Reading a nanobody interface with a cytosolic 5'-nucleotidase 1A-like protein

The starting design is a nanobody that meets its target, a cytosolic 5'-nucleotidase 1A-like protein from Ovalentaria, through its CDR2 and CDR3 loops. All structures and binding effects here are computed predictions, not measurements.

Target sequence: LRVAFDGDAVLFSNESERVFKRGLQAFLEHEEEKVKDPMNQGLFKTFLEVLERLKKKLKDPNDPYKKCPIRTYLVTSRDGGCGGYRAFNTLRMWGLRVDEAVFLGGSKKGPTLEKIRPHIFFDDQQSHVEAALKVGTVACHVPISSE

Starting nanobody: QVQLVESGGGLVQAGDSLRLSCAASGRSVDDYLMAWFRQAPGKEREFVAAIYPYYNFTYYADSVRGRFTISKDNAKNTVNLRMNSLKSEDTAIYYCAATKEDIIPGKMGVREYDYWGQGTQVTVSS

Predicted starting complex, target first:
Amino acid sequence: LRVAFDGDAVLFSNESERVFKRGLQAFLEHEEEKVKDPMNQGLFKTFLEVLERLKKKLKDPNDPYKKCPIRTYLVTSRDGGCGGYRAFNTLRMWGLRVDEAVFLGGSKKGPTLEKIRPHIFFDDQQSHVEAALKVGTVACHVPISSE
Amino acid sequence: QVQLVESGGGLVQAGDSLRLSCAASGRSVDDYLMAWFRQAPGKEREFVAAIYPYYNFTYYADSVRGRFTISKDNAKNTVNLRMNSLKSEDTAIYYCAATKEDIIPGKMGVREYDYWGQGTQVTVSS
């Protein structure tokens, strides 16, 4: 079972997406200023917590090299700068992990999703959901919280 | 500690590609923030690329972004630097470095790294 998540407004709050509405420069400055500060949680943080507990229960204590039947992926538009660092550091500070993370830096998600072939993908942006569907990926649109 | 040995340097023509390797012994490369630095004749040692112990997250100096790729090979316990579209400005001694410190992007300085290799010469002729 392969489960893929967008970062912002899915695992993390939509704080940085709101800043991005003021432009790329505002986003870059915000992320540099906040680079050591973890993001607030999004709706799917608790879901990832449950998946991580389930993965631990599915590990064979007698065979530590046996592949877990559940794999988790972060697929984010953040790149290798402070925004990308902030994303993996937020997971680390929460004591959570994904099995793989992809930092796209503006590249489209479709080719990456086609390579991963997740069984389900969660993203708050309708265009990303539509791009996933075009490559045969089951995708769920995550509504942005109004609160 | 970890001991680091670079290899793969040599003389190449502008536009060519070259692959450097940094073999680590004593400790796993996954325990460290690994980096490549370079020192051109008459210049100070400068940051080239880093790969974090988490998620293969990478960070590059602006002068090499898009041309160079840093990666790990856990089976060989190496960190590699694939250098494409080489220019005469890339001529330098290339050093592999390692630290356990948590360094943010944009703060990759020489004094932040605890372990260093001996260096490998890369010469790019026009």

Numbering is sequential along each chain and follows no antibody scheme. In CDR2, the binder's Tyr52, Tyr54, Tyr55 and Phe57 gather around a target helix bearing Tyr85, Phe88 and Arg92. In CDR3, Asp102 hydrogen-bonds to target Tyr85 and forms a salt bridge with Arg92, while Ile104 and Pro105 rest against Tyr85 and nearby loops. Every replacement is in the binder, and each variant is compared with the parent sequence, the best design up to that point.

1. Problem: Tyr52 touches target Tyr85 and Phe88, Tyr54 touches Phe88 and Arg92, and Tyr55 touches Phe88, Val98 and Ala101, hydrogen-bonding to the Val98 backbone. What is the predicted binding outcome of Y52V, Y54F and Y55N together? Solution: A large reduction, with no reliable binding pose. Losing two rings around Phe88 is a plausible cause, though the replacements cannot be judged separately.

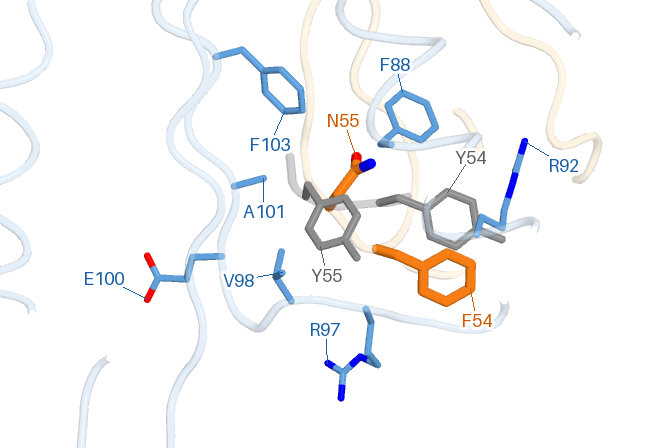
Y55N and Y54F are overlaid on the parent's pose near target Phe88, Arg92 and Val98, with old side chains gray, new ones orange and target residues blue. Dashes in these pictures mark polar contacts in a single prediction; the text follows the consensus of the predictions, so the two can differ.

2. Problem: Tyr52 and Tyr54 flank target Phe88, and Pro105 rests on Gly81 and Tyr85. What is the expected affinity change for Y52T, Y54I and P105M? Solution: A large decrease, and the model finds no dependable placement. Lost aromatic surface, a looser CDR3 or both may be responsible.

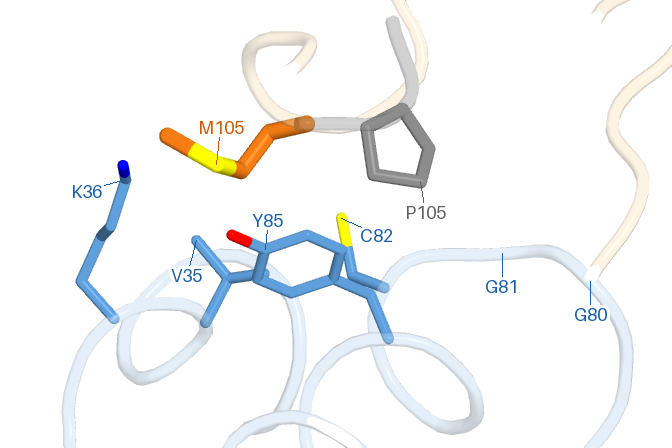
P105M is overlaid on the parent's pose near target Gly81 and Tyr85.

3. Problem: Tyr59 only grazes target Gly80. Would Y59N be predicted to disrupt binding? Solution: Yes, severely, leaving the pose uncertain. So slight a contact does not explain this result.

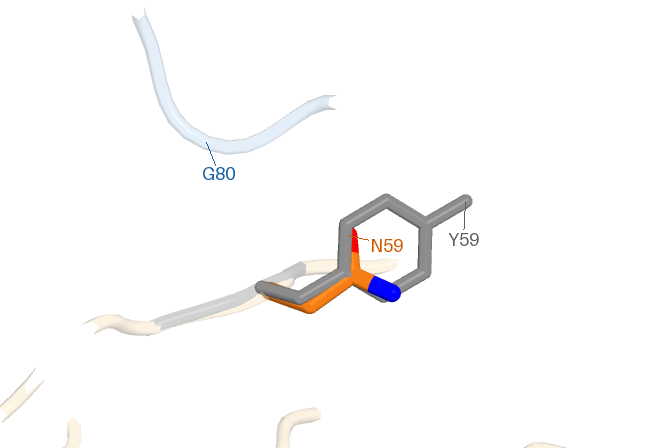
Y59N is overlaid on the parent's pose beside target Gly80.

4. Problem: Ile104 lies against target Val35, Lys36 and Tyr85, while Gly106 and Lys107 make no steady contact. Do I104P, G106N and K107R disrupt the modelled association? Solution: No, association is promoted, and this variant becomes the parent sequence. Pro104 keeps the same partners, Asn106 reaches target Cys82, and Arg107 brushes Val35 and Lys36. Gaining proline and losing glycine may stiffen CDR3, but no single replacement can be credited.

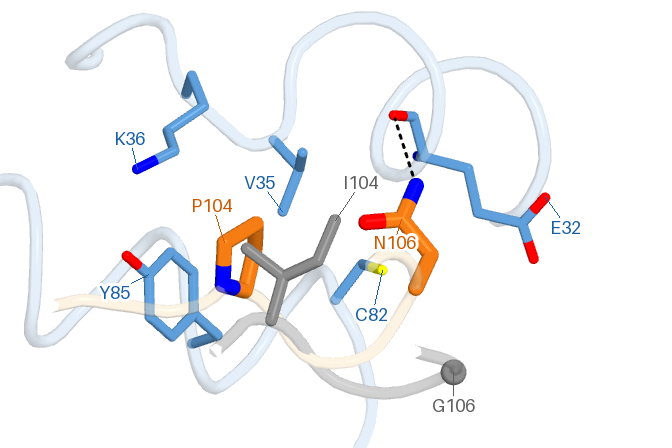
I104P and G106N appear with target Val35, Lys36, Cys82 and Tyr85.

5. Problem: Thr58 grazes target Gly80, Tyr59 grazes Gly80 and Gly81, and Glu112 has no steady partner. What is the predicted outcome of T58R, Y59N and E112K? Solution: An improvement, and all three are carried forward. Asn59 hydrogen-bonds to the Gly80 backbone, Arg58 only skims that residue, and Lys112 makes no steady contact. Since Y59N fares badly alone in the starting design, any benefit seems to depend on its companions or the altered CDR3.

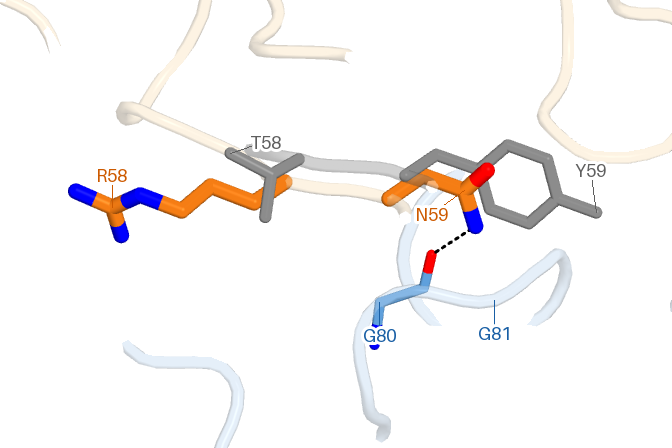
Y59N and T58R appear beside target Gly80 and Gly81.

6. Problem: Phe57 nestles among target Gly80, Gly84, Tyr85, Phe88 and Phe103. Asp102 bonds with Lys36, Tyr85 and Arg92, and Pro104 touches Val35, Lys36 and Tyr85. What affinity change is expected for F57Y, D102P and P104M? Solution: A large decrease, without a credible pose. Proline cannot replace the charged bonding of Asp102, and a hydroxyl may crowd the Phe57 site, though neither effect is isolated.

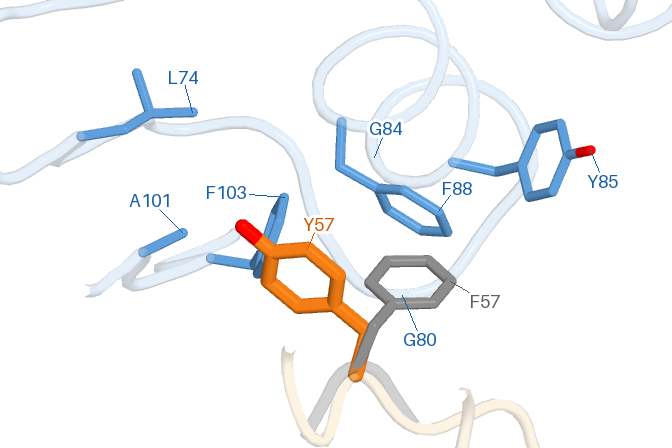
F57Y is overlaid on the parent's pose among target Gly84, Tyr85, Phe88 and Phe103.

7. Problem: Gly109 has no steady target contact. Would G109R be expected to disrupt binding? Solution: No, binding looks undisturbed, and the parent sequence stays. Arg109 also finds no partner, which probably explains the indifference.

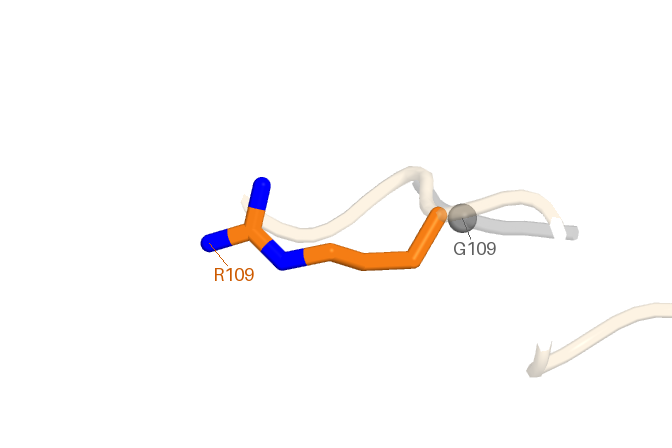
G109R is shown with no target residue close enough to draw.

8. Problem: Phe57 sits between the target's Gly80 and Gly84 and its Tyr85, Phe88 and Phe103 rings. Does F57E disrupt the predicted association? Solution: Yes, badly, and no convincing pose emerges. A charged carboxylate probably suits this largely nonpolar hollow poorly.

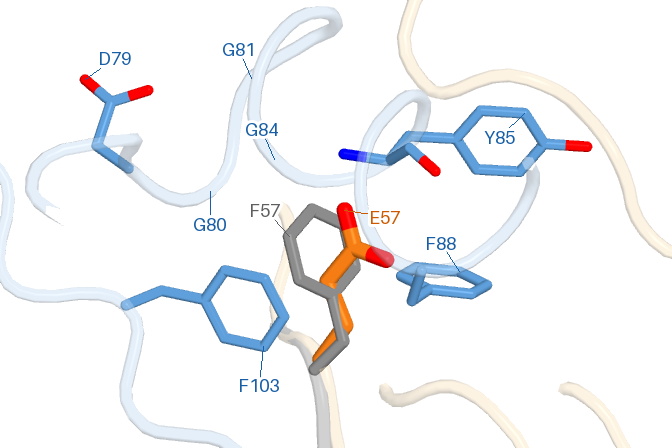
F57E is overlaid on the parent's pose near target Gly84, Tyr85, Phe88 and Phe103.

9. Problem: With Phe57 filling that same hollow, what is the computed outcome of F57G? Solution: A large reduction, again with an uncertain pose. Glycine adds no charge, so losing the ring's packing appears damaging in itself.

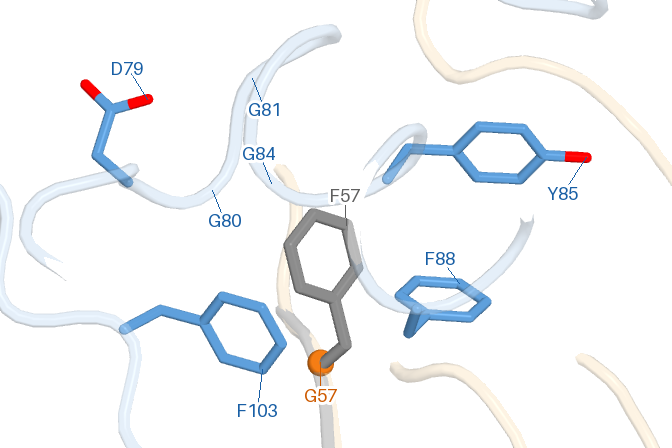
F57G is overlaid on the parent's pose near target Gly84, Tyr85, Phe88 and Phe103.

10. Problem: Tyr52 leans on target Tyr85 and Phe88. What is the expected affinity change for Y52F? Solution: None to speak of, so Tyr52 stays. Phe52 keeps both partners, suggesting that the hydroxyl contributes little.

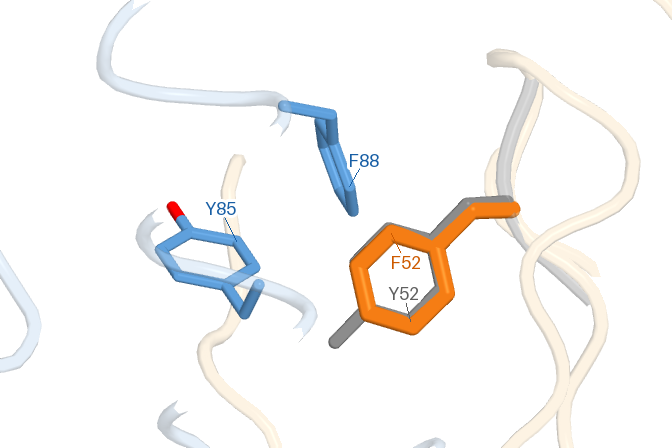
Y52F appears against target Tyr85 and Phe88.

11. Problem: Tyr52 and Phe57 both contact target Tyr85 and Phe88, while Arg58 skims Gly80. Would Y52T, F57L and R58M be predicted to disrupt binding? Solution: Yes, severely, with no trustworthy placement. Threonine and leucine probably cannot reproduce the broad faces of two rings, although their separate effects are unknown.

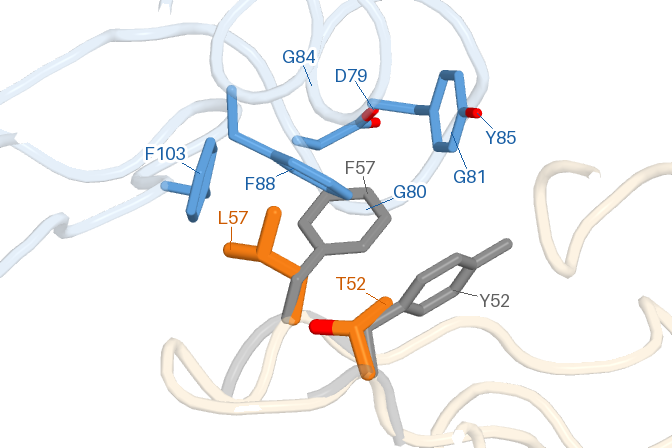
F57L and Y52T are overlaid on the parent's pose near target Tyr85, Phe88 and Phe103.

12. Problem: Tyr54 lies against target Phe88 and Arg92. Does Y54F disrupt the modelled association? Solution: No, association is essentially unaffected, and the parent sequence stays. Phe54 touches Arg92 but no longer Phe88, so neither that contact nor the hydroxyl seems crucial.

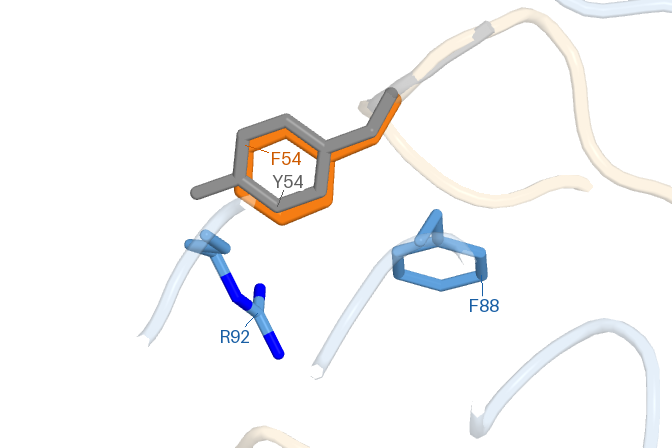
Y54F appears beside target Phe88 and Arg92.

13. Problem: Starting again from Tyr54 against target Phe88 and Arg92, what is the predicted outcome of Y54D? Solution: An improvement, giving a new parent sequence. Asp54 still touches Phe88 and forms a salt bridge with Arg92. Pairing with that positive charge apparently offers more than laying a ring against it.

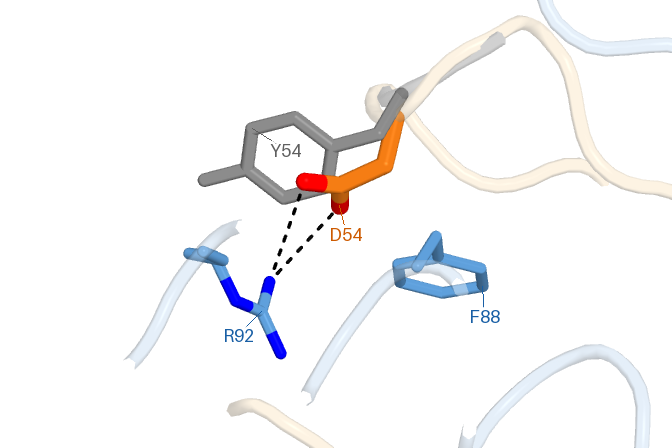
Y54D appears beside target Phe88 and Arg92.

14. Problem: Tyr52 still covers target Tyr85 and Phe88. What is the expected affinity change for Y52G? Solution: A large decrease, with no reliable pose. Because phenylalanine is tolerated here, the missing ring is the likely cause, perhaps along with added loop flexibility.

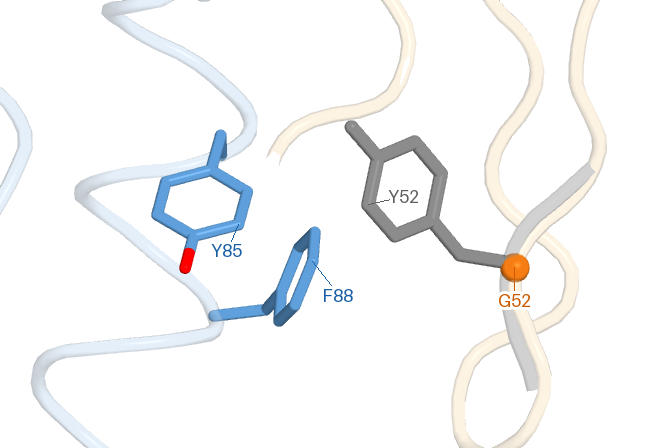
Y52G is overlaid on the parent's pose beside target Tyr85 and Phe88.

15. Problem: Asp54 touches target Phe88 and pairs with Arg92, and Pro104 contacts Val35, Lys36 and Tyr85. Asn106 touches Cys82 and now hydrogen-bonds to the Glu32 backbone. Would D54E, P104V and N106M be predicted to disrupt binding? Solution: Yes, severely, and the pose is uncertain. Glutamate keeps the charge but lengthens its reach, valine relaxes the loop, and methionine lacks asparagine's amide. Any of these could contribute.

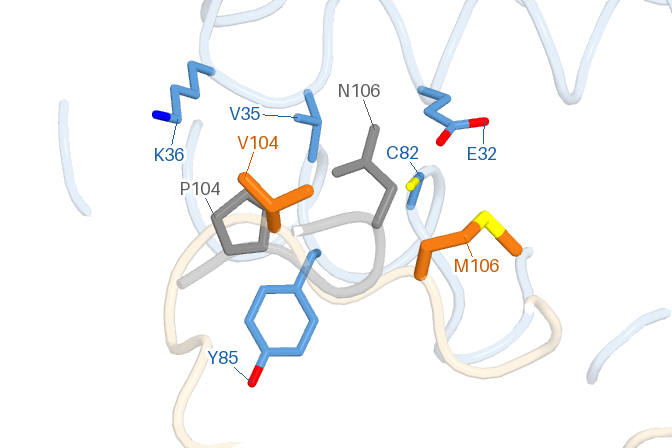
N106M and P104V appear with target Glu32, Val35, Lys36, Cys82 and Tyr85.

16. Problem: Asp54 bridges to target Arg92 and rests on Phe88. Does D54P disrupt the computed association? Solution: Yes, strongly. Pro54 keeps the Phe88 contact, but the salt bridge disappears and the binder's Asp102 stops packing against target Tyr85. Uncharged rings are workable at position 54, so proline may also distort the loop.

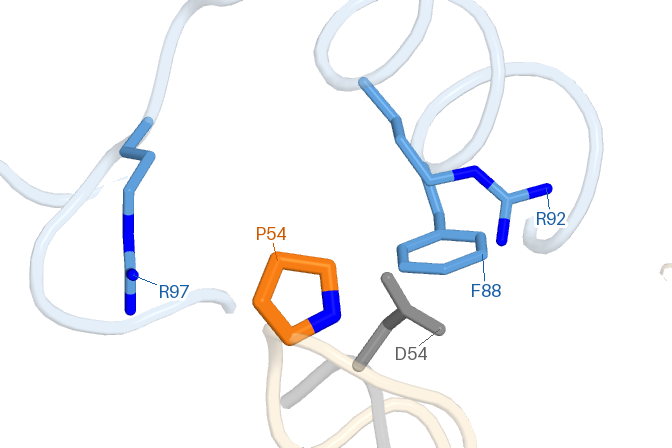
D54P appears near target Phe88, Arg92 and Arg97.

17. Problem: Tyr55 touches target Phe88, Val98, Glu100 and Ala101 and hydrogen-bonds to the Val98 backbone. Pro105 meets Gly81, Cys82 and Tyr85, and Arg107 brushes Val35 and Lys36. What is the predicted outcome of Y55F, P105I and R107Y? Solution: A large reduction, with no dependable pose. Losing the Tyr55 hydroxyl may cost its hydrogen bond, but the CDR3 replacements could matter as much.

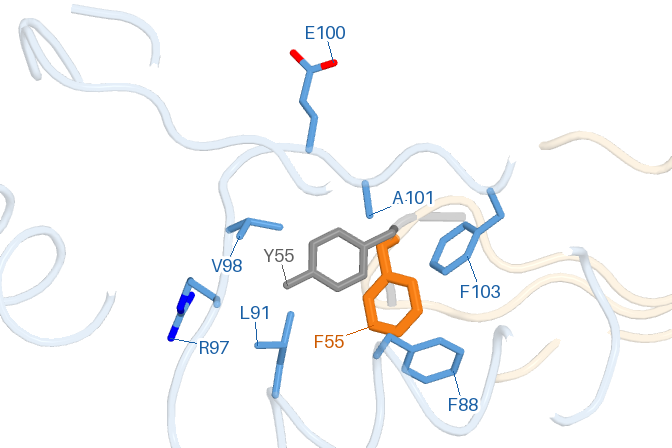
Y55F is overlaid on the parent's pose near target Phe88, Val98, Glu100 and Ala101.

18. Problem: Asp54 touches target Phe88 and pairs with Arg92, Asn59 bonds to the Gly80 backbone, and Gly109 has no steady partner. What affinity change is expected for D54Y, N59Y and G109S? Solution: A large decrease. Tyr54 lies on Phe88 and Arg92, Tyr59 meets Gly81, and Ser109 finds no partner. The binder's Asp102 loses its backbone hydrogen bond to target Lys36 and its packing on Tyr85, while Arg107 presses against the like-charged Lys36. Lost polar bonds and this repulsion probably combine.

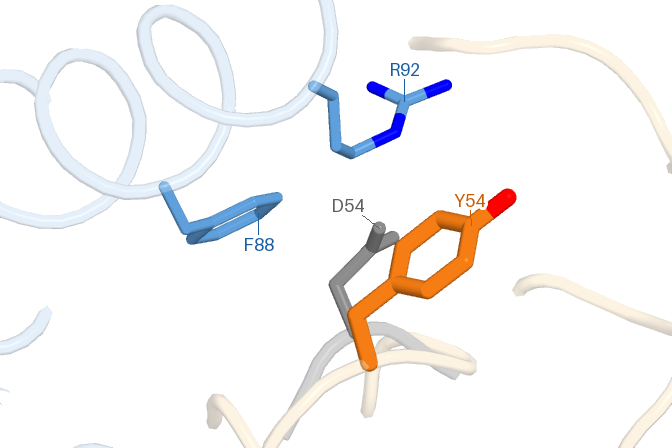
D54Y appears beside target Phe88 and Arg92.

The best design overall is variant 13, carrying Y54D, T58R, Y59N, I104P, G106N, K107R and E112K. It is predicted to bind far better than the start, with a confidently modelled interface.

Final nanobody: QVQLVESGGGLVQAGDSLRLSCAASGRSVDDYLMAWFRQAPGKEREFVAAIYPDYNFRNYADSVRGRFTISKDNAKNTVNLRMNSLKSEDTAIYYCAATKEDIPPNRMGVRKYDYWGQGTQVTVSS

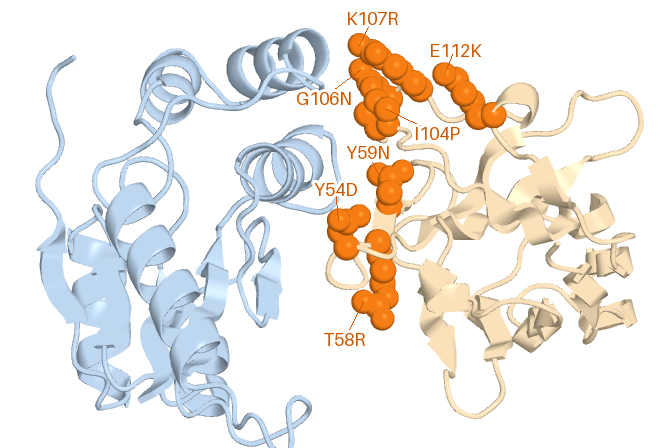
The final complex shows the target in pale blue, the binder in pale orange and side chains that differ from the start as orange spheres.

The predictions favor an aromatic core around target Tyr85 and Phe88: tyrosine or phenylalanine at binder position 52, and phenylalanine at 57. Tyr55 extends this core to the target's Val98 backbone, though it is never varied alone. Target Arg92 favors acidic partners, with Asp54 joining Asp102, which also pairs with Lys36 and bonds to Tyr85.

At the edges, the favored design packs Pro104 and Pro105 against target Tyr85 and uses Asn59 and Asn106 to reach the backbones of Gly80 and Glu32. Support for these comes from combined replacements, and Asn59 helps only in context, if at all. The predictions argue against removing the ring at 52 or 57, placing an acid at 57, or putting proline at 54, and more tentatively against pressing positive charge toward target Lys36.